The site examined here, on the mono-oxygenase ydhR from Alphaproteobacteria, posed a problem of mixed chemistry. Its helices and an adjoining loop set acidic and basic side chains among aromatic ones, so a binder had to accommodate charges and nonpolar surface within one small area. The binder was a nanobody of 118 residues. All structures and outcomes described here were model predictions, and none was measured experimentally.

Target sequence: MILEMVSFERPEGFSDADLLEDARSTVAKWRADPDLIRKHFARAEDGTIAGIYLWPDRAAAERAHDAEWVERFRARTGRTPRFAYFDIFMLIDNTADSVEEFPLD

Starting nanobody: QVQLVESGGGLVQPGGSLRLSCAASGFTFSSHHMNWYRQVPGQGLEWVTSILKGGATSYADSVKGRFTVSRDNPKSTVSLQMNSLKPEDTGVYYCMAAKYLLIDDEHWGQGTQVTVSS

Modelled complex:
Amino acid sequence: MILEMVSFERPEGFSDADLLEDARSTVAKWRADPDLIRKHFARAEDGTIAGIYLWPDRAAAERAHDAEWVERFRARTGRTPRFAYFDIFMLIDNTADSVEEFPLD
Amino acid sequence: QVQLVESGGGLVQPGGSLRLSCAASGFTFSSHHMNWYRQVPGQGLEWVTSILKGGATSYADSVKGRFTVSRDNPKSTVSLQMNSLKPEDTGVYYCMAAKYLLIDDEHWGQGTQVTVSS
């Protein structure tokens, strides 16, 4: 199980209302993805915008964010997205009353 | 059904001016961000300028101060005023419309040729 963070600088003149409306436009796409476990749409204090994805494996993330996706994203946003990947080895979910471990090897 | 049609390209001498226009149909123009791109011979597609639905503008460093983007929502047009043209500005100029930045549902025009030559 992996966590993927995709981040970029907010485009100039792009308000918080614009950001939320934009996120809403993606809901049908992400709900239809058979591999996507969870996505958070987040904003950092410095204005950086992030999608935080929970995927079963790296291949699922790379299918969703391939080279064509990156090129089209740059065309629409004027920003180059940055990617960070984390192998999840433990998940505590108090809402689900669960602790789950994932061997790193 | 979505159409973007660029016009106003042509041959111009260095230092000259051109005004490009992009006529839009088949969608609510005022709800879309509008963009100009160019394909320079021997190079890939290059972003030139954007004008967001809220009116905010941005420009590539290579054209800043020389090019001005504007939009006329009642007429469903975006325009690009190009001044102080250089041979390096030669290329095919494309109009692009996107309602949202986070979904890949952008629409492209067919392009208009701009040639800057003596």
């Amino acid at each position: 199980m992996i966590l993927e963070m995709v981040s970029f600088e907010r485009p100039e003149g792009f308000s918080d209302a614009d950001l939320l409306e934009d996120a809403r436009s993606t809901v049908a796409k992400w709900r239809a993805d058979p591999d996507l476990i969870r996505k958070h749409f987040a904003r950092a204090e410095d204005g950086t915008i992030a999608g935080i994805y929970l995927w079963p494996d790296r291949a699922a993330a790379e299918r969703a964010h391939d080279a064509e996706w990156v090129e089209r994203f740059r065309a629409r946003t004027g920003r180059t997205p940055r990617f960070a990947y984390f192998d999840i080895f433990m998940l505590i979910d108090n809402t689900a009353d669960s602790v789950e471990e994932f061997p790193l090897d | 059904q979505v159409q973007l049609v660029e016009s106003g390209g042509g041959l111009v001498q260095p230092g000259g001016s051109l005004r490009l226009s992009c006529a839009a149909s088949g969608f609510t123009f005022s709800s879309h961000h509008m963009n100009w791109y160019r394909q320079v011979p021997g190079q890939g597609l290059e972003w030139v300028t954007s004008i967001l639905k809220g009116g905010a503008t941005s420009y590539a460093d290579s054209v800043k101060g020389r090019f001005t983007v504007s939009r006329d929502n009642p007429k469903s047009t975006v325009s690009l005023q190009m001044n102080s043209l250089k041979p390096e500005d030669t290329g095919v100029y494309y109009c692009m419309a996107a309602k949202y930045l986070l979904i890949d549902d952008e629409h492209w025009g067919q392009g208009t040729q701009v040639t800057v030559s003596s």

Residues were numbered sequentially along each chain, without an antibody scheme. The starting design engaged the target mainly through CDR3, helped by CDR2 and framework Tyr37. Each step mutated the best binder so far, called the parent, and was judged against it.

Adding Y100F and I103V to CDR3 was predicted to weaken binding. In the parent, Tyr100 lay against the target's Glu21, Asp22 and Ser25, while Ile103 touched Thr26 and Lys29. The variant, lacking a hydroxyl and a methylene, could not be docked reliably, and the effects of the two mutations could not be separated.

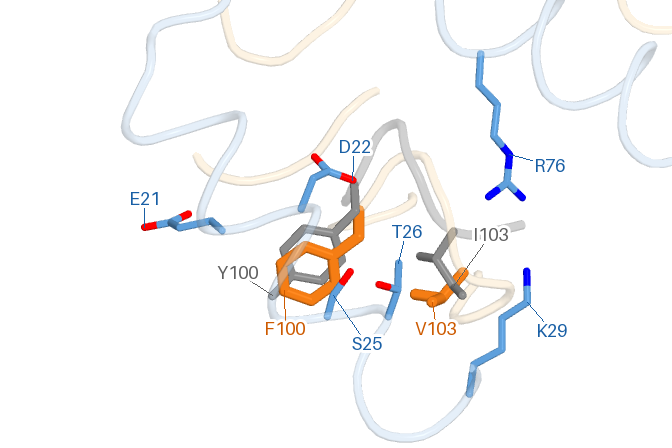
Y100F and I103V near target Glu21, Asp22, Ser25, Thr26 and Lys29, with old side chains gray, new ones orange and target residues blue. Dashes in these pictures mark polar contacts in a single prediction; some don't hold up in repeat predictions, and the text doesn't count them.

Once L102S and E106Y were made, the modelled interaction was severely undermined. Leu102 had packed against the target's Phe8 and Asp22, and Glu106 had formed salt bridges with Arg72 and Arg76. No dependable pose emerged, and the loss of either nonpolar bulk or negative charge could have been responsible.

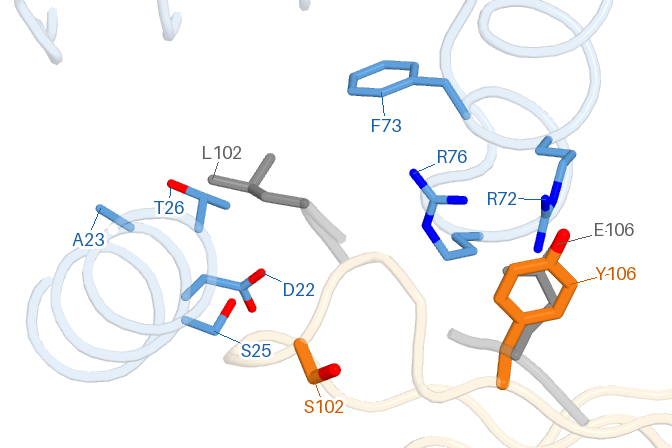
L102S and E106Y, laid onto the parent's pose, near target Asp22, Arg72 and Arg76.

The pair S58N and Y100W was expected to weaken the complex. Tryptophan kept the tyrosine's contacts, while CDR2 position 58 went from grazing the target's Glu12 to touching Gly78. The binder's Trp47 and Ser50 replaced Tyr37 at target Ala75, a rearrangement that could not be assigned to either mutation.

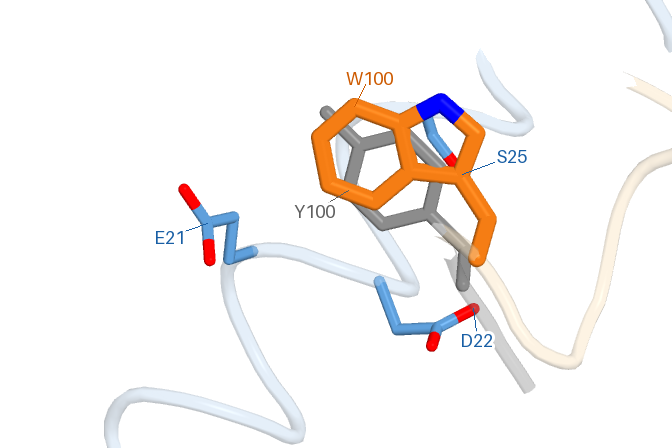
Y100W beside target Glu21, Asp22 and Ser25.

Introducing L101H made predicted binding much weaker. Leu101 had rested on the target's Pro11 and Phe14, with its backbone hydrogen-bonded to Asp22 and Arg76. The variant's placement was uncertain, but a polar imidazole probably suited this nonpolar patch poorly.

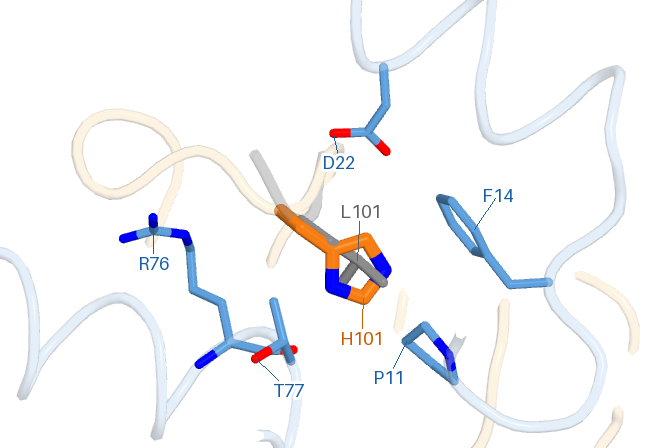
L101H, laid onto the parent's pose, near target Pro11, Phe14, Asp22 and Arg76.

With S58A and Y100F in place, the computed interaction deteriorated sharply, and no trustworthy pose remained. Ser58 had scarcely reached the target's Glu12, so suspicion fell on the loss of the tyrosine hydroxyl, although Y100F was not tested alone.

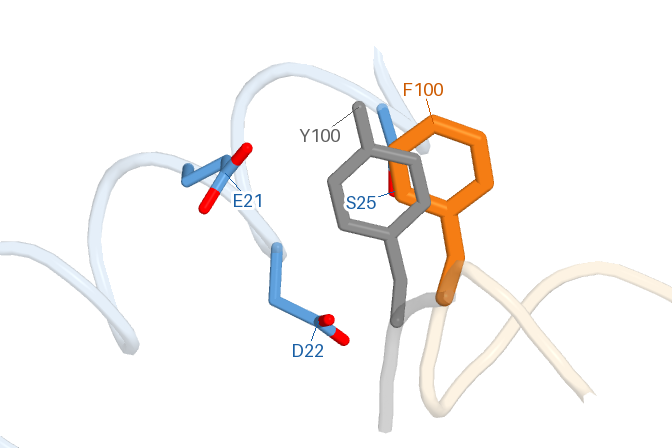
Y100F beside target Glu21, Asp22 and Ser25.

Y100Q was expected to weaken the complex greatly. Glutamine retained hydrogen-bonding groups but lacked the flat ring that had covered the target's Glu21, Asp22 and Ser25. The model could not settle on a pose, which suggested that polarity alone was insufficient here.

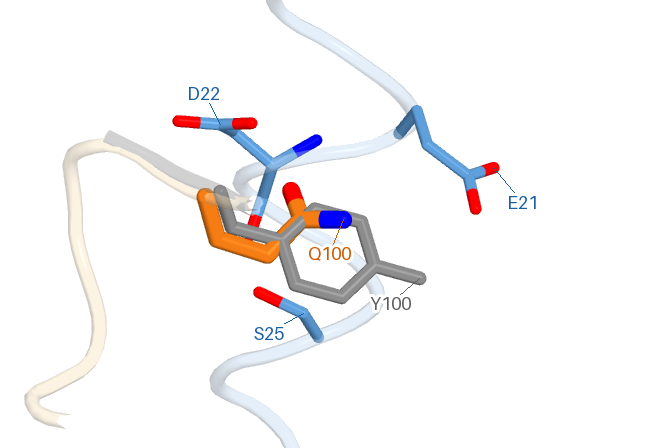
Y100Q beside target Glu21, Asp22 and Ser25.

Adding A56S and D104E tightened predicted binding, and both were carried forward. CDR2 position 56 only brushed the target's Glu12 and Gly13, before and after. Asp104 had formed a salt bridge with Arg72, whereas the longer glutamate paired with Lys29, hydrogen-bonded to Trp69 and still packed against Arg72. Its reach was the likelier explanation, though neither mutation was isolated.

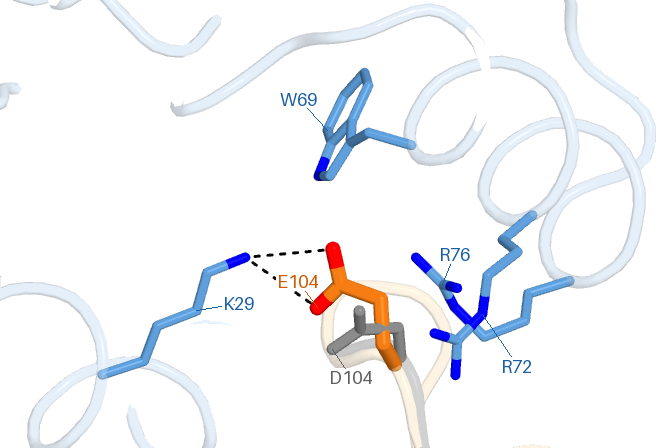
D104E among target Lys29, Trp69, Arg72 and Arg76.

Once E106D was made, the modelled interaction was undermined. Glu106 had paired with the target's Arg72 and Arg76, but aspartate kept only the salt bridge to Arg76, and the binder's Tyr37 left target Ala75. The shorter side chain apparently could not serve both arginines.

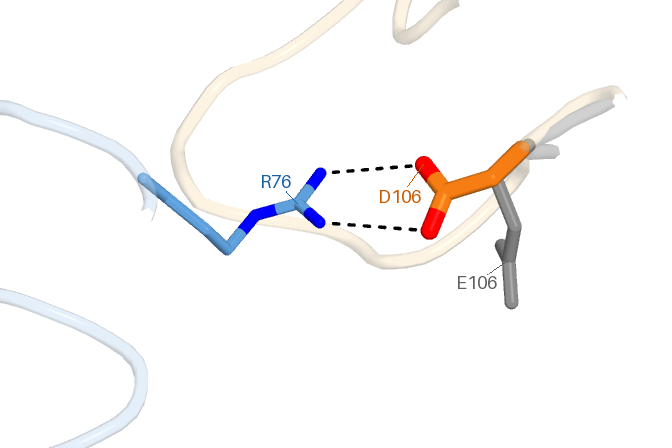
E106D near target Arg76, with the parent laid onto the new pose.

A98F was expected to strengthen the complex, and the variant became the parent. Alanine at this CDR3 position had made only marginal contact with the target's Arg76, whereas phenylalanine packed against it, plausibly because a ring offers arginine a broad face. The binder's His33 also gained contact with target Phe14, and its Asn35 hydrogen-bonded to the backbone of Ala75.

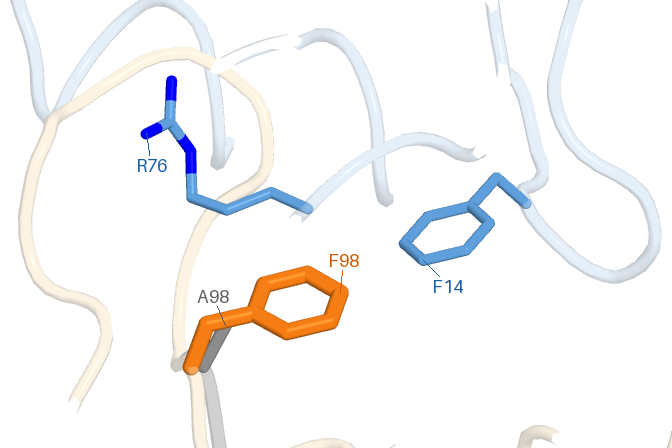
A98F beside target Phe14 and Arg76.

Introducing L101F left predicted binding about the same, so leucine was retained. Phenylalanine preserved the packing against the target's Pro11, Phe14 and Thr77 and the backbone hydrogen bonds, though it no longer packed on Asp22. The patch seemed to accept either hydrophobic side chain without rewarding extra size.

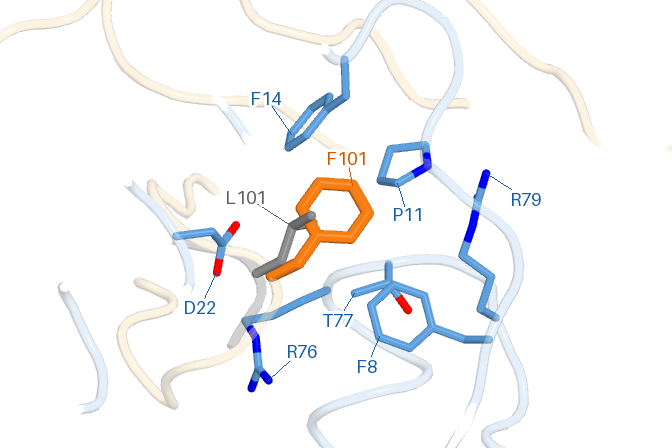
L101F among target Pro11, Phe14, Asp22, Arg76 and Thr77.

With L102Q in place, the computed interaction was badly undermined. Leu102 had packed against the target's Phe8, Asp22 and Phe41. Glutamine gave up these contacts for Thr26 and a backbone hydrogen bond to Arg76, and the binder shifted, probably because an amide was poorly accommodated among aromatic rings.

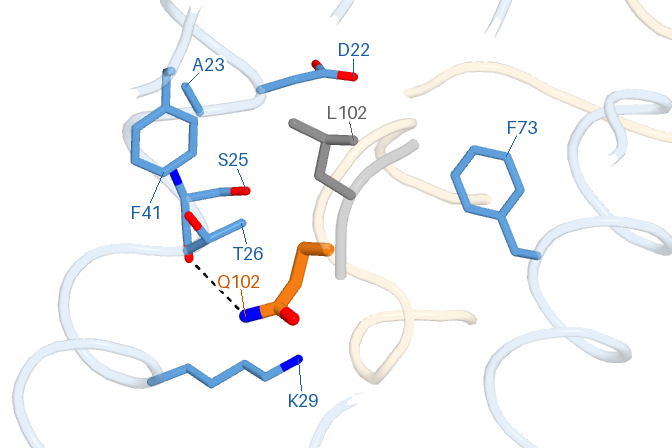
L102Q near target Asp22, Thr26, Phe41 and Phe73.

L102N was expected to weaken the complex considerably. Asparagine likewise left the target's Phe8 and Phe41, hydrogen-bonding to Ser25 and touching Thr26 in a displaced pose. Since it is close to leucine in size, polarity was the more probable cause.

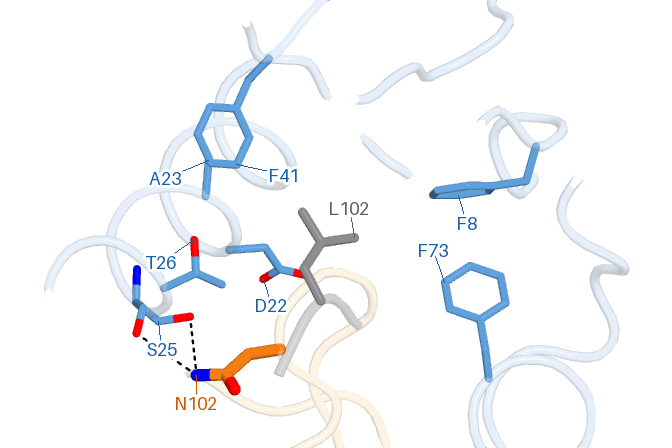
L102N near target Phe8, Ser25, Thr26 and Phe41.

Adding L102A and E104W made predicted binding far weaker. Alanine touched only the target's Ser25, while tryptophan exchanged the glutamate's salt bridge and hydrogen bond for packing against Thr26, Lys29 and Trp30. The binder moved again, and either mutation might have displaced it.

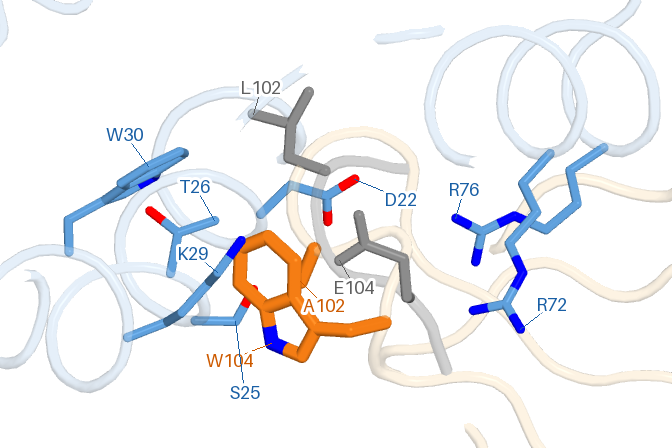
L102A and E104W near target Ser25, Thr26, Lys29 and Trp30.

Once F98L and Y100F were made, the modelled interaction weakened. Leu98 still met the target's Arg76, and Phe100 kept the tyrosine's partners, but the binder's Asn35 and Met96 lost contact with target Ala75. The mutated residues' own contacts did not explain the decline.

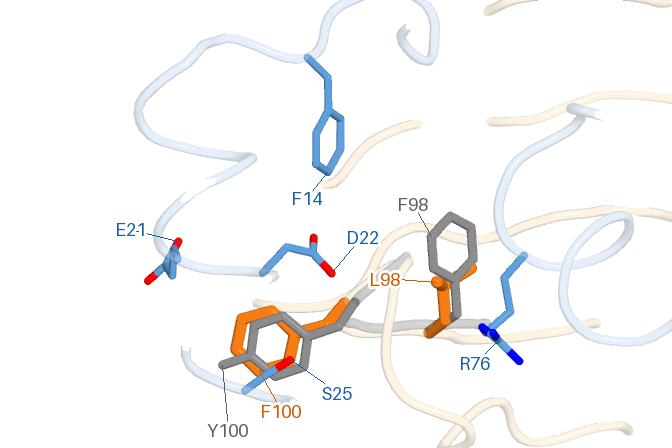
F98L and Y100F near target Glu21, Asp22, Ser25 and Arg76.

Together, L101N and E104L were expected to weaken the complex drastically. They put an amide where leucine had met the target's Pro11 and Phe14, and a hydrocarbon where glutamate had paired with Lys29. Both looked chemically mismatched, but without a credible pose neither could be singled out.

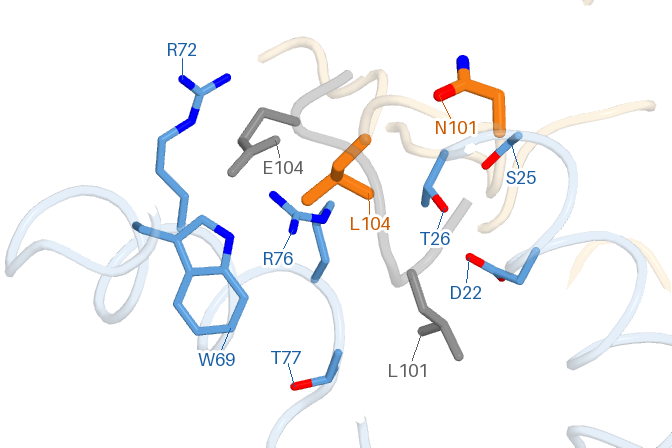
L101N and E104L, laid onto the parent's pose, near target Asp22, Trp69, Arg72 and Thr77.

Introducing F98S made predicted binding much weaker. Serine still touched the target's Arg76, but the His33 and Asn35 contacts that had arrived with the ring disappeared, and the binder's Leu101 left target Pro11. The phenylalanine may therefore have supported the surrounding interface as well.

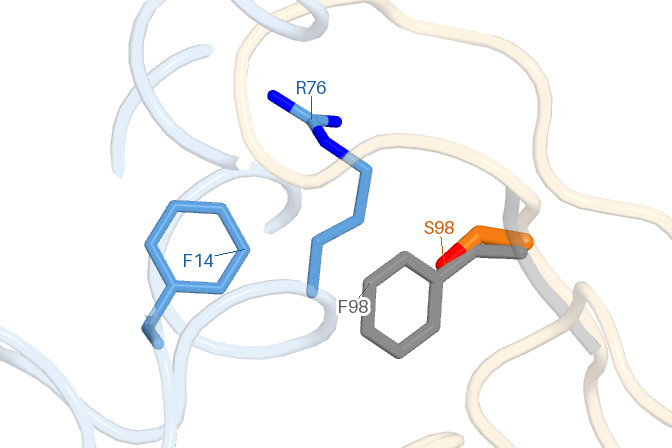
F98S beside target Phe14 and Arg76.

With L102F in place, the computed interaction was strengthened, and the mutation was kept. The ring held on to the target's Phe8 and Asp22, lost Phe41, and reached Ala23, Thr26 and Phe73. Fuller packing of this largely nonpolar pocket apparently outweighed the loss of the backbone hydrogen bond to Asp22 and of the salt bridge between binder Glu104 and target Lys29.

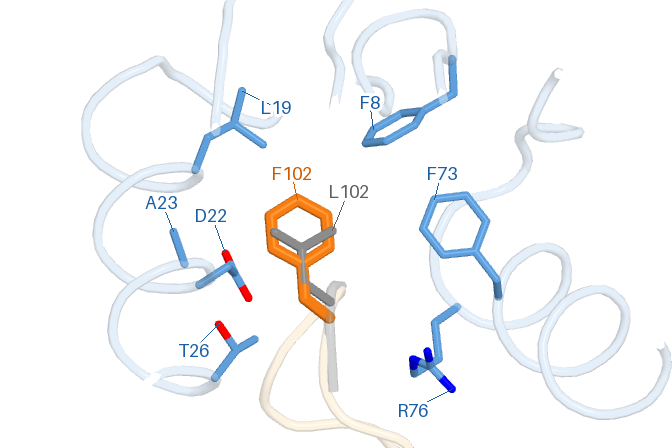
L102F among target Phe8, Asp22, Ala23, Thr26 and Phe73.

F98Y with I103V was expected to weaken the complex. Tyrosine still packed against the target's Arg76 and added a hydrogen bond to its backbone, while valine kept the isoleucine's contacts with Ser25, Thr26 and Arg76. These contacts left the result unexplained, and the parent was retained.

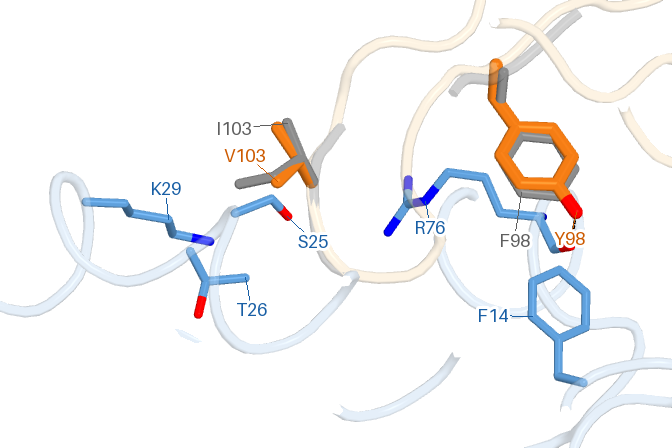
F98Y and I103V near target Ser25, Thr26 and Arg76.

The best design thus carried A56S, A98F, L102F and D104E. It had a confidently modelled interface and was predicted to bind far better than the starting nanobody.

Final sequence: QVQLVESGGGLVQPGGSLRLSCAASGFTFSSHHMNWYRQVPGQGLEWVTSILKGGSTSYADSVKGRFTVSRDNPKSTVSLQMNSLKPEDTGVYYCMAFKYLFIEDEHWGQGTQVTVSS

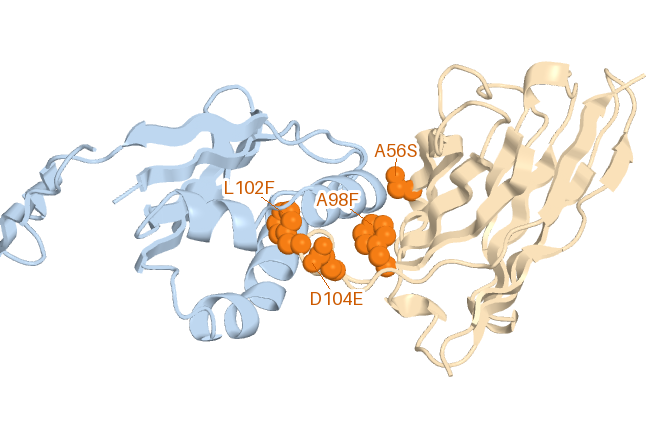
The final complex, with the target pale blue, the binder pale orange and the side chains that differ from the start as orange spheres.

Overall, the predictions favored a CDR3 with a hydrophobic center followed by acidic residues. Binder position 102 did best with phenylalanine, set against the target's Phe8, Ala23 and Phe73. Position 101 accepted leucine or phenylalanine over Pro11 and Phe14, and phenylalanine was preferred at 98, against Arg76. Tyr100 and Ile103 were best left beside the helix bearing Ser25, although their conservative replacements were only tested in pairs. Glutamate was favored at 106, where it spanned the target's Arg72 and Arg76, and less certainly at 104, which finally paired with Arg72. The backbones of binder residues 101 and 103 also hydrogen-bonded to Arg76, making it a focus of the interface. The predictions argued against polar side chains at 101 and 102, serine at 98, glutamine at 100 and a shorter acid at 106, and new hydrogen bonds did not appear to compensate for lost nonpolar packing.